# A nanobody against a DNA-binding protein from Okeania

The surface this nanobody covers is a set of beta strands and adjoining loops, where aromatic side chains lie among polar and charged ones. It belongs to a DNA-binding protein from an unclassified Okeania, and the sequence here may be one domain of that protein.

Target sequence: MSRISKIQTKGKIDRQVYLKGTVESKAPFLETGAYELTDDTGSIWIFTKAELPEVGTEITIKGRISYQSIVVPELGNQDVGDFYVEEIERVEVENQNQEENEQQ

Starting nanobody (VHH): EVQLVESGGGLVQAGGSLRLSCAASGFTSDIRIMTWYRQAPGKEREWVAAILLGGITIYADSVKGRFTISRDNSKNTVYLQMNSLKPEDTAVYYCNVQVKRSRDHMDYYWGQGTQVTVSS

The two are predicted to dock like this:
């Protein structure tokens, strides 16, 4: 399980990681979606082709670290990019809330 | 009172540029996502570009490399710089804003739209 802040400081593009956090917000796109996942170290955007999770839920995912290079010609071609994660799999792990709902 | 006011639309020749603005006021919580949509006559509304809290920008394939979304946090204003405009960019452009209402709920707000017309 990777901490979100570690991805943003030491993350390697294309490396696969497991993340656990709470869904903070969702981005409504026509053909793809994104949601913001937060833990106690930070927040990161998760891009997915799957159904967006509900805001406020705690989830665990397997994802691939990626980087968006954002070069803006009007700003002198500065790269103001940032890291994000592409969701590979929404993982059902031993989450106490999910285990209690299904196994209690 | 929550308000979104779009501006900067107009008539321009192909190859030209326009800059749209969307000024957001009256919001009591952080705006999580600001998005531009457009709707051409007889077509469904389509998303164009979004800027996410934290600065990640996303573009529809049809506008990549020509349009740039940006945000001025001090004014709660989002911009859409549109370069190399084509007649197919003709549409009413709408600003959309998403904010958290509560820990588990998001609210969505739409502007009135601004017309962009690109002549050949």
């Amino acid at each position: 399980m990777s901490r979100i802040s570690k991805i943003q400081t030491k993350g390697k593009i294309d490396r696969q990681v497991y993340l656990k956090g709470t869904v903070e917000s969702k981005a409504p796109f026509l053909e793809t979606g994104a949601y913001e996942l937060t833990d106690d170290t930070g927040s990161i955007w998760i891009f997915t082709k799957a159904e967006l999770p509900e805001v406020g839920t705690e989830i665990t995912i397997k994802g691939r670290i990626s980087y968006q290079s954002i070069v803006v010609p009007e700003l002198g071609n500065q790269d103001v990019g940032d890291f994000y994660v592409e969701e590979i799999e929404r993982v059902e792990v031993e989450n106490q809330n999910q285990e209690e709902n299904e196994q209690q | 009172e929550v308000q979104l006011v779009e501006s900067g639309g107009g008539l321009v020749q192909a190859g030209g540029s326009l800059r749209l603005s969307c000024a957001a006021s009256g919001f009591t919580s952080d705006i999580r996502i600001m998005t531009w949509y457009r709707q051409a006559p007889g077509k469904e509304r389509e998303w164009v570009a979004a800027i996410l809290l934290g600065g990640i920008t996303i573009y529809a394939d049809s506008v990549k490399g020509r349009f740039t979304i940006s945000r001025d946090n001090s004014k709660n204003t989002v911009y859409l710089q549109m370069n190399s405009l084509k007649p197919e960019d003709t549409a009413v452009y709408y600003c959309n804003v998403q904010v958290k209402r509560s820990r588990d709920h998001m609210d969505y707000y739409w502007g009135q739209g601004t017309q962009v017309t690109v002549s050949s």

Every structure and every effect on binding is a computational call from a structure prediction model, with nothing measured. Residues are numbered sequentially along each chain, not by an antibody scheme. Each round mutates the parent, meaning the best design so far, and is compared with it.

## The CDR loops at the target's strands

Round 1 makes I33M+K100S. Binder Ile33, in CDR1, rests against target Ala27 and Trp45, while Lys100, in CDR3, lies along target Glu24 and hydrogen-bonds to its backbone. In simulations of the complex, the variant is predicted to bind less favorably than the starting design, which stays the parent. The model cannot place it with confidence, so there are no new contacts to read. A poorer fit at position 33 or the loss of lysine's reach could each be responsible.

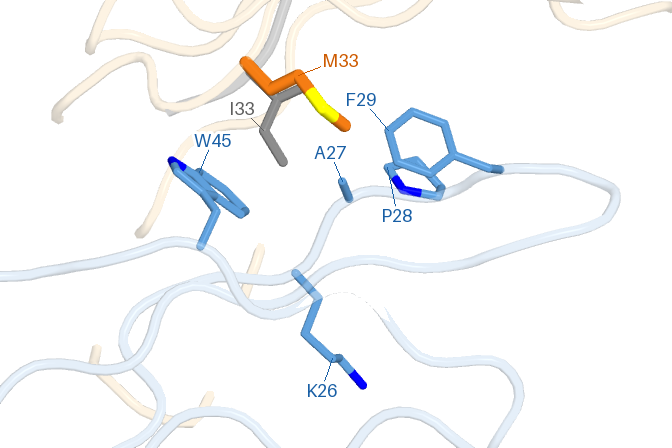
I33M, laid onto the parent's pose, with the old side chain in gray, the new one in orange and target residues including Ala27, Phe29 and Trp45 in blue. The close-ups each come from a single predicted structure, whose polar contacts are dashed; only those that persist from model to model count as bonds in the text.

Round 2 makes I56L+D104Y. Ile56, in CDR2, sits against target Trp45, Phe47 and Tyr84, and Asp104, in CDR3, only grazes target Val55 and Gly56. By prediction, the pair may render the binder more potent than the parent, and both mutations are carried forward. Leu56 keeps the aromatic partners and adds target Gln68 and Asp82, while binder Tyr104 settles onto target Gly56. Leucine branches farther from the backbone and may fill this site better, though the tyrosine may also contribute.

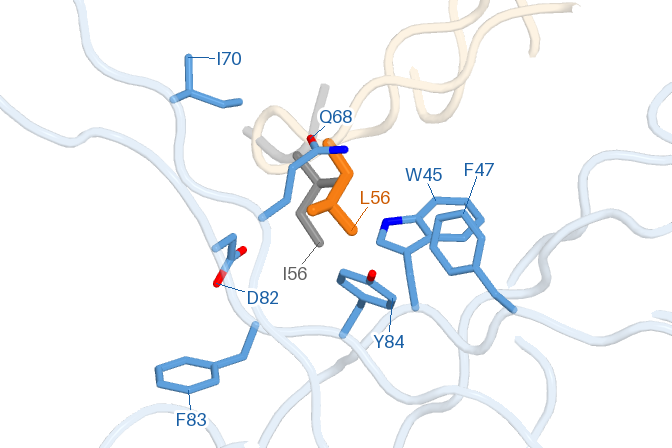
I56L among target Trp45, Phe47, Gln68, Asp82 and Tyr84.

Round 3 makes R32Y+L56D. Arg32, in CDR1, touches target Ser25 and forms a salt bridge with target Glu36, and binder Leu56 holds the contacts just described. Due to these mutations, the predicted interaction is severely undermined, and the parent stands. No reliable pose emerges. Aspartate would put a negative charge among aromatic rings and near target Asp82, a likely cost that cannot be separated from removing the salt bridge.

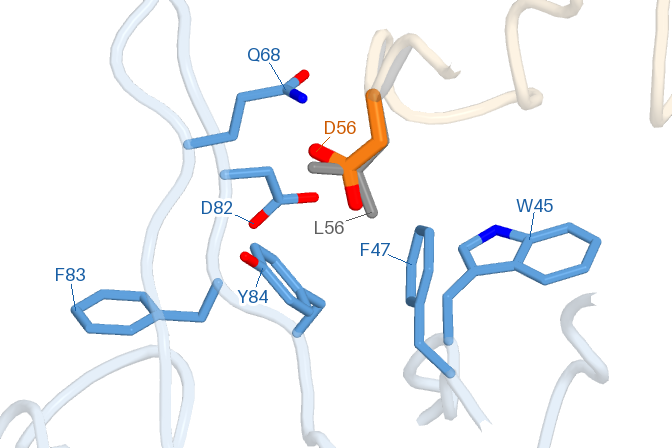
L56D, laid onto the parent's pose, near target Trp45, Phe47, Asp82 and Tyr84.

## CDR2 and the surface around target Phe47

Round 4 makes I33V+G54S+I58F. Binder Ile33 contacts target Ala27 and Trp45. In CDR2, Gly54 brushes target Asp82 and Ile58 leans on target Phe47. Given these mutations, the model would expect improved binding, and the variant becomes the parent.

Binder Phe58 meets target Phe29, Phe47 and Tyr84, Val33 keeps only target Ala27, and Ser54 makes no lasting contact. The binder shifts, bringing its Tyr104 onto target Val55. Its Arg32 and Leu52 draw back from target Ser25 and Phe47 respectively, and its Leu53 loses a backbone hydrogen bond to target Trp45. A ring joining an aromatic cluster is a plausible source of the gain, but this round does not isolate it.

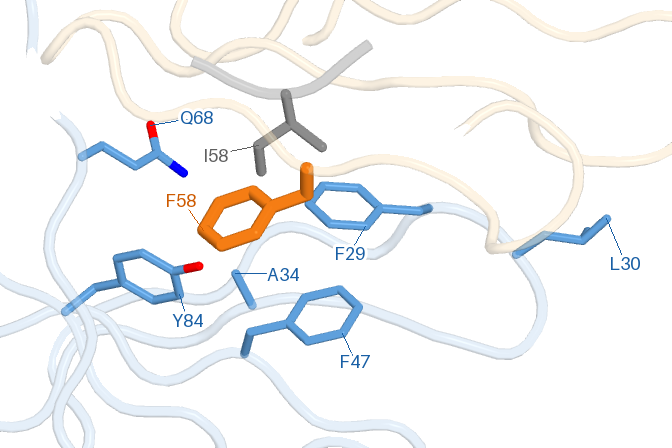
I58F with target Phe29, Phe47 and Tyr84.

Round 5 makes G55S+F58L. Gly55, in CDR2, is just within reach of target Gln68 and Ile70, and binder Phe58 occupies the aromatic cluster. In terms of modelled binding, the pair presumably makes the binder far inferior to the parent, and it is dropped. Ser55 is as marginal a contact as the glycine, while Leu58 keeps target Phe29 and Phe47 but misses Tyr84. The pose moves, setting binder Leu52 and Leu56 against target Phe47 and lifting Tyr104 off target Val55. Leucine seems too small to span the cluster, and the serine may also restrict the loop's backbone.

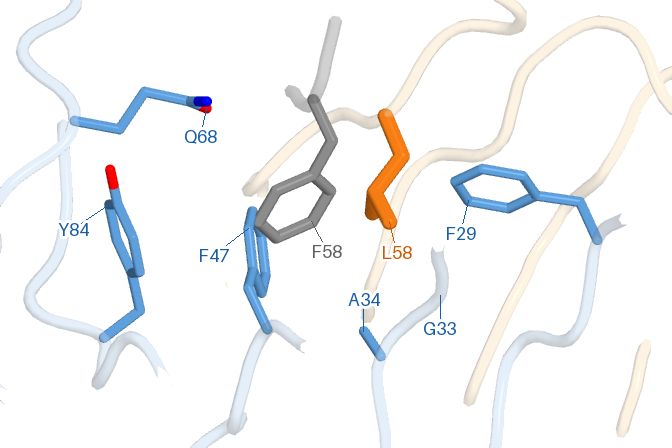
F58L with target Phe29, Ala34, Phe47 and Tyr84.

Round 6 makes F58V alone, replacing the binder ring that touches target Phe29, Phe47 and Tyr84. If this mutation is made, binding is predicted to be poorer, so Phe58 stays. Valine also reaches target Phe29 and Phe47 but not Tyr84. The binder again shifts, with its Lys100 gaining a hold on target Glu24 and its Tyr104 leaving target Val55. This single change suggests that position 58 needs the breadth of a ring as well as hydrophobicity.

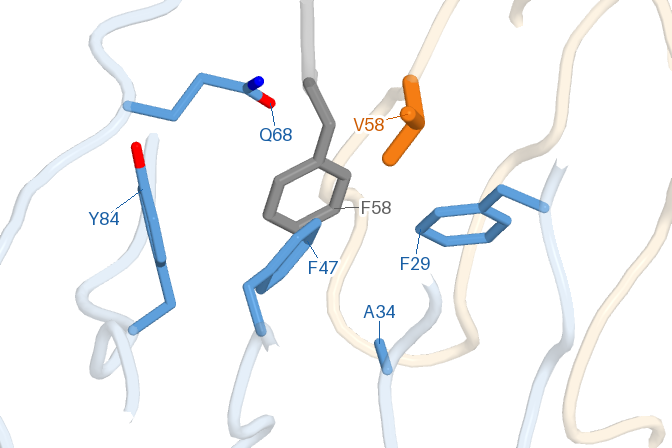
F58V with target Phe29, Phe47 and Tyr84.

## The neighbors of target Trp45

Round 7 makes R32L. In the current parent, Arg32 of CDR1 only skims target Ser25 and Trp45. In simulations of the complex, the R32L variant is predicted to bind more favorably, and it becomes the parent. Leu32 lies against target Trp45. In CDR3, Lys100 gains hydrogen bonds to target Ser25 and the Glu24 backbone, and Arg103 comes to rest on target Glu24. The arginine at 32 no longer makes its original salt bridge, so a nonpolar side chain beside the indole ring probably makes better use of the position.

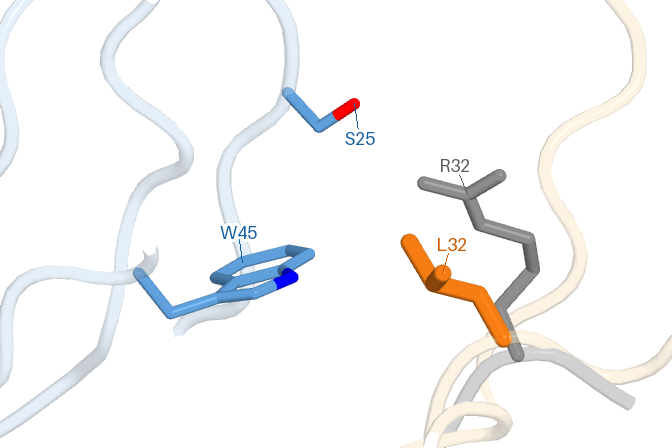
R32L beside target Ser25 and Trp45.

Round 8 makes L56F. Binder Leu56 now sits between target Trp45, Gln68 and Tyr84. By prediction, L56F may render the binder less potent than the parent, and it is not kept. The ring retains those partners and adds target Asp82 and Phe83, so lost contacts do not explain the result. It may simply be too bulky or rigid to fit comfortably.

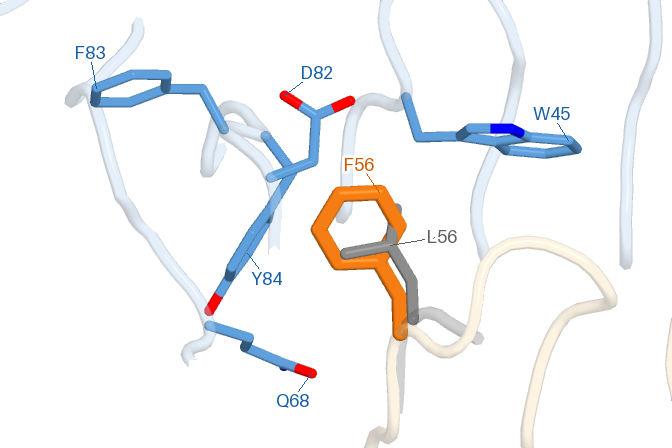
L56F among target Trp45, Gln68, Asp82, Phe83 and Tyr84.

Round 9 makes L56G, removing the binder side chain that touches target Trp45, Gln68 and Tyr84. Due to L56G, the computed interaction is greatly undermined, and the leucine is retained. Gly56 has no persistent contact, and the nanobody adopts a different pose. Leu56 therefore appears to be an anchor that helps orient the whole binder.

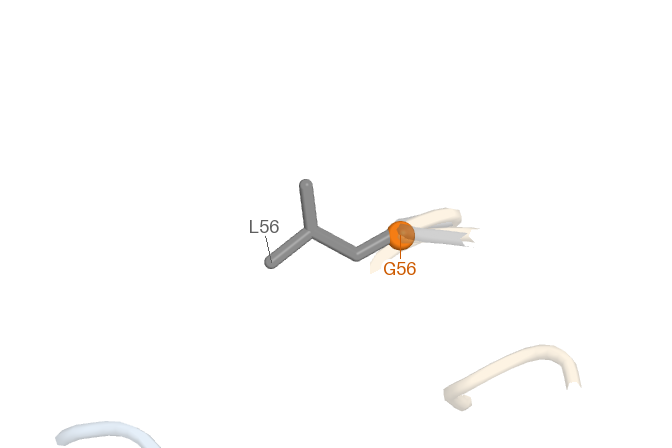
L56G, with the parent laid onto the new pose and no target residue close enough to be drawn.

## CDR2 and CDR3, from target Gln68 to Lys26

Round 10 makes L53S+M106D. Leu53, in CDR2, has no stable partner on the target, and Met106, in CDR3, lightly touches target Lys26. Given this pair, the model would expect improved binding, and both mutations are carried forward.

Neither new residue makes more contact than the old one. Elsewhere, the hydrogen bond from framework Tyr37 moves from the backbone of target Phe29 to that of Pro28, and its packing against Phe29 is lost. The bond from CDR3 Gln98 moves from the backbone of target Pro28 to that of Lys26. These contacts give no clear explanation, although binder Asp106 may benefit from the positive charge of target Lys26.

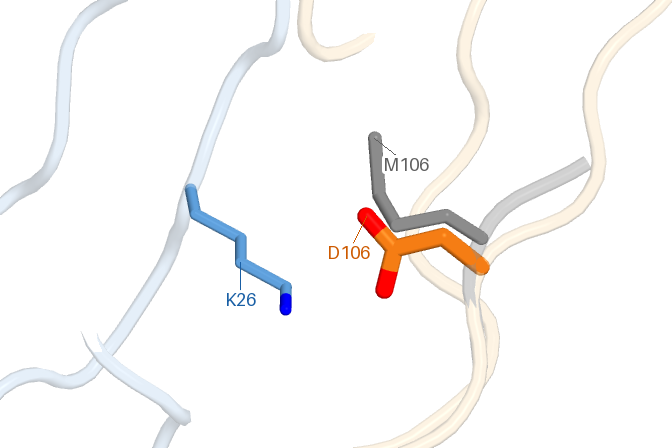
M106D near target Lys26.

Round 11 makes T57N+Y104F. Thr57, in CDR2, hydrogen-bonds to target Gln68 through its backbone and side chain, and binder Tyr104 rests on target Val55. In terms of predicted binding, the pair presumably leaves the binder on par with the parent, which is retained. Asn57 keeps the backbone bond, and Phe104 still covers target Val55. Unless their effects cancel, neither lost hydroxyl seems to matter much.

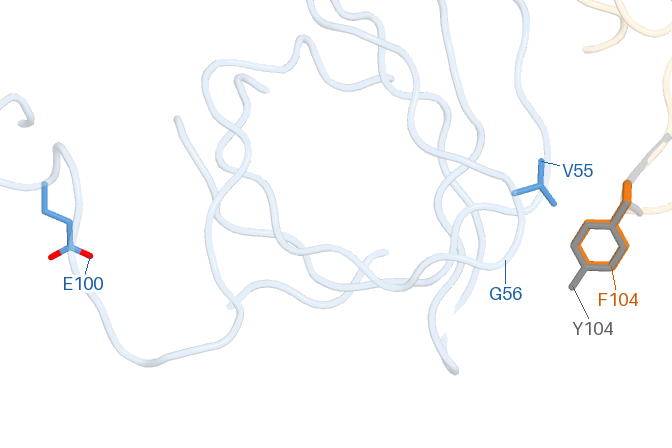
Y104F with target Val55, Gly56 and Glu100.

Round 12 makes L56P, at the CDR2 leucine that contacts target Trp45, Gln68 and Tyr84. If L56P is made, modelled binding is likely to be poorer, and the parent stands. Pro56 touches target Asp82 and Tyr84 but not Trp45 or Gln68, and binder Thr57 loses its backbone bond to target Gln68. Proline's short reach and constrained backbone probably cost more than is gained elsewhere, such as binder Phe58 meeting target Ala34.

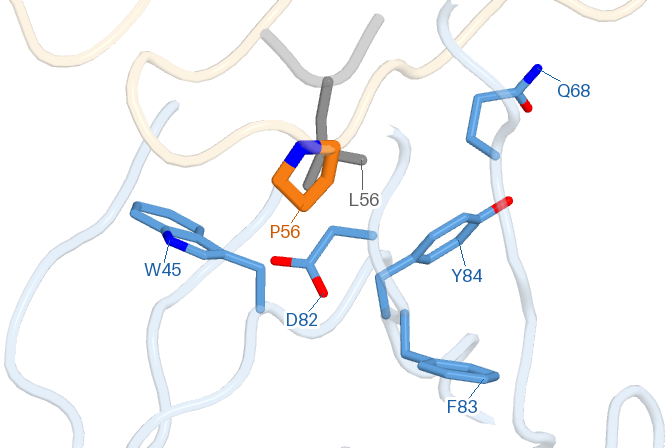
L56P with target Trp45, Gln68, Asp82 and Tyr84.

Round 13 makes F58Q+Q98I. Binder Phe58 spans target Phe29, Phe47 and Tyr84, and binder Gln98 hydrogen-bonds to the backbone of target Lys26. In simulations of the complex, the variant is computed to bind far less favorably than the parent, and it is discarded. Gln58 misses target Tyr84, as leucine and valine do, and Ile98 trades the hydrogen bond for contact with target Pro28. Framework Trp47 leaves target Phe47 and touches target Thr32. A polar amide likely suits the aromatic cluster poorly, though the lost bond may share the blame.

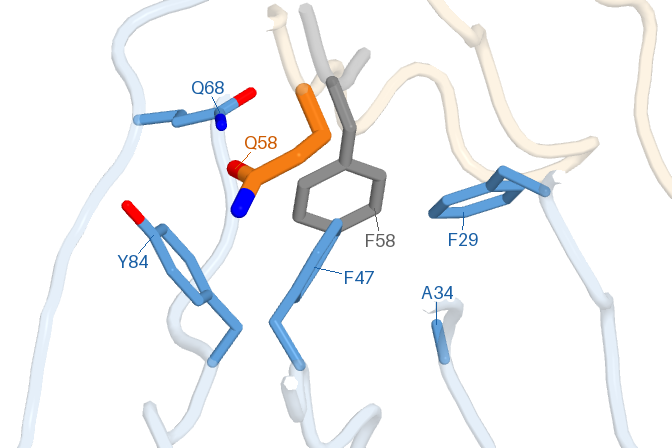
F58Q with target Phe29, Phe47 and Tyr84.

Round 14 makes T57A+Q98R. Binder Thr57 bonds to target Gln68, and binder Gln98 to the backbone of target Lys26. By prediction, the pair may render the binder much less potent than the parent, and neither is kept. Ala57 retains only the backbone bond, while Arg98 preserves the link to target Lys26 and also lies against Pro28. Binder Tyr108 loses target Pro28, and binder Trp47 loses target Phe47. Since round 11 tolerates losing the threonine's side-chain bond, arginine displacing Tyr108 is a reasonable suspect, but alanine could also loosen CDR2.

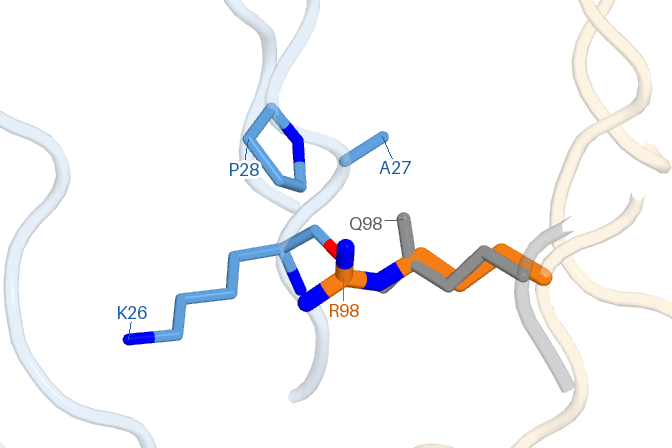
Q98R beside target Lys26, Ala27 and Pro28.

Round 15 makes L56I+D106L. Binder Leu56 contacts target Trp45, Gln68 and Tyr84, and binder Asp106 grazes target Lys26. Given these mutations, the model would expect diminished binding, so the parent is unchanged. Ile56 touches only target Asp82 and Tyr84, and Leu106 stays at the fringe of target Lys26 and Pro28. The result agrees with round 2 in suggesting leucine over isoleucine, although the charge at position 106 disappears at the same time.

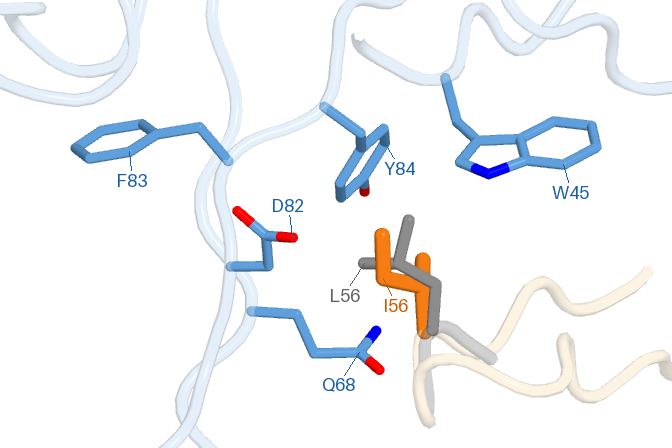
L56I with target Trp45, Gln68, Asp82 and Tyr84.

## Binder positions 52 and 56 and the flanking loops

Round 16 makes L32K+L52F. Leu32 in CDR1 and Leu52 in CDR2 both lean on target Trp45. In terms of computed binding, the pair presumably makes the binder inferior to the parent, and both leucines stay. Lys32 gives up target Trp45 for hydrogen bonds to Ser25 and the Lys26 backbone, while Phe52 spreads across target Ala27, Phe29, Ala34 and Trp45. Binder Tyr37 loses its bond to the target Pro28 backbone, and binder Gln98 switches there from target Lys26. The larger ring may disturb this stretch, or lysine's bonds may not repay the lost nonpolar contact.

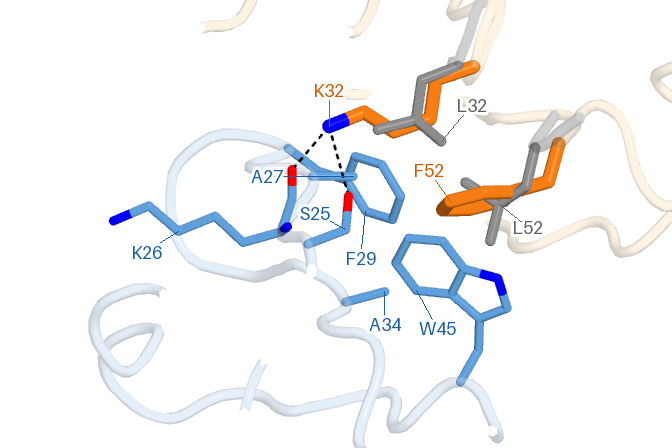
L32K+L52F with target Ser25, Lys26, Ala27, Phe29, Ala34 and Trp45.

Round 17 makes L56V, shortening the binder side chain between target Trp45, Gln68 and Tyr84. If L56V is made, binding is expected to be poorer, and the mutation is dropped. Like proline and isoleucine in this parent, valine touches target Asp82 and Tyr84 but falls short of Trp45 and Gln68. This isolated change supports the idea that leucine's reach and shape matter.

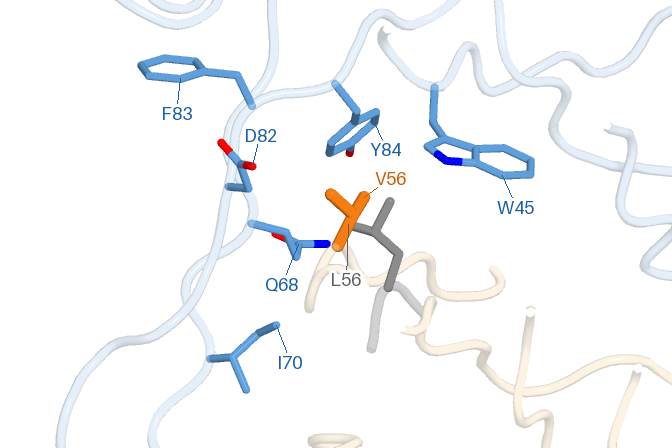
L56V with target Trp45, Gln68, Asp82 and Tyr84.

Round 18 makes L52Y+Y108E. Binder Leu52 touches target Trp45, and Tyr108, in CDR3, lies on target Pro28. With this pair, the model expects far poorer binding, and the parent stands. Tyr52 contacts target Ala27, Trp45 and Phe47 and bonds to the Pro28 backbone, while Glu108 finds no steady partner. Framework Tyr37 loses target Pro28 and Leu30, and framework Trp47 loses target Phe47. The new tyrosine may displace these framework contacts, and removing a ring from the target's proline probably adds to the cost.

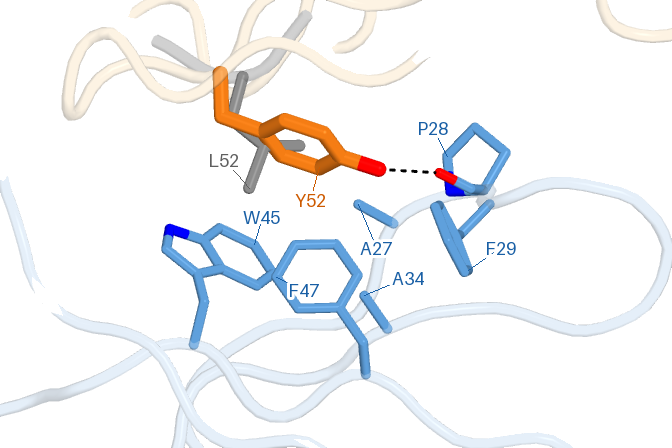
L52Y with target Ala27, Pro28, Trp45 and Phe47.

Round 19 makes L52N+R103K. Binder Leu52 rests on target Trp45, while Arg103, in CDR3, forms a salt bridge with target Glu24 and touches target Val55. In simulations of the complex, the variant is predicted to bind far less favorably than the parent, and it is not kept. Its pose is too uncertain to interpret. Asparagine may be too polar for the site beside the tryptophan, and lysine keeps the charge but may not reproduce arginine's geometry.

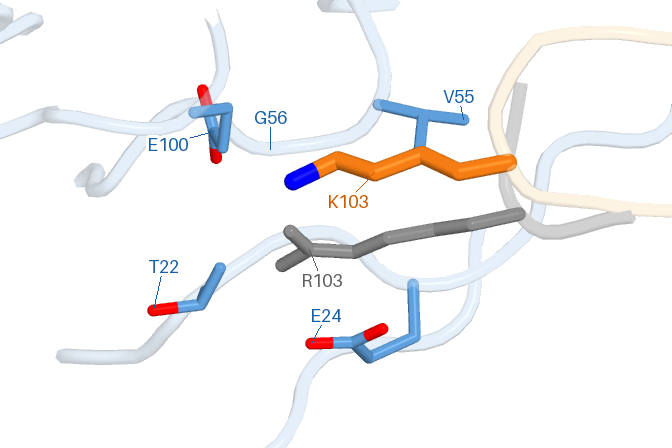
R103K, laid onto the parent's pose, near target Thr22, Glu24 and Val55.

## The whole interface

The best design is the variant from round 10, which carries R32L+I33V+L53S+G54S+I56L+I58F+D104Y+M106D. Its predicted binding is far better than that of the starting nanobody, and its interface is modelled with confidence.

Final sequence: EVQLVESGGGLVQAGGSLRLSCAASGFTSDILVMTWYRQAPGKEREWVAAILSSGLTFYADSVKGRFTISRDNSKNTVYLQMNSLKPEDTAVYYCNVQVKRSRYHDDYYWGQGTQVTVSS

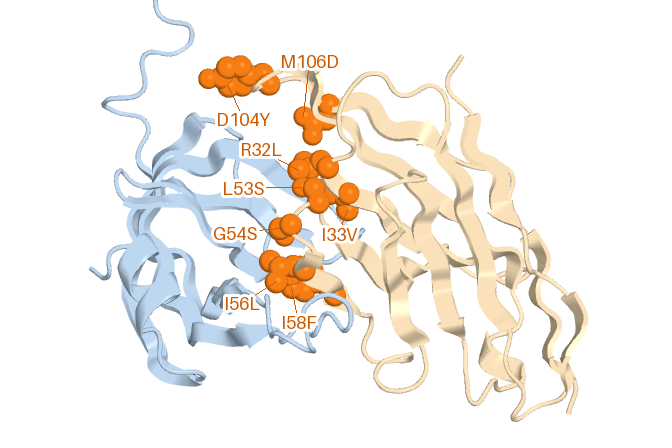
The whole final complex, with the target in pale blue, the binder in pale orange and the side chains that differ from the start as orange spheres.

The predictions favor a binder that covers the target's aromatic residues with closely fitted nonpolar side chains. The clearest preferences are leucine at binder position 56, against target Trp45, Gln68 and Tyr84, and phenylalanine at 58, across target Phe29, Phe47 and Tyr84. Leucines at binder positions 32 and 52 also cover target Trp45, while framework Trp47 and Ala50 meet target Phe29.

Around this core, the favored design hydrogen-bonds to the target's backbone through binder Tyr37, Gln98 and Lys100, and to target Gln68 through Thr57. It pairs binder Arg103 with target Glu24 and lays rings at binder positions 104 and 108 on target Val55 and Pro28. The evidence here is weaker, because these positions are either untested or changed only alongside others.

The predictions disfavor shorter, beta-branched or aromatic residues at binder position 56, and the smaller, nonaromatic ones tried at 58. Combined mutations also caution against a charge at 56, a ring or a polar amide at 52, and replacing Gln98 or Tyr108. Extra contacts from a bulkier side chain are not enough in themselves, particularly when its neighbors lose theirs.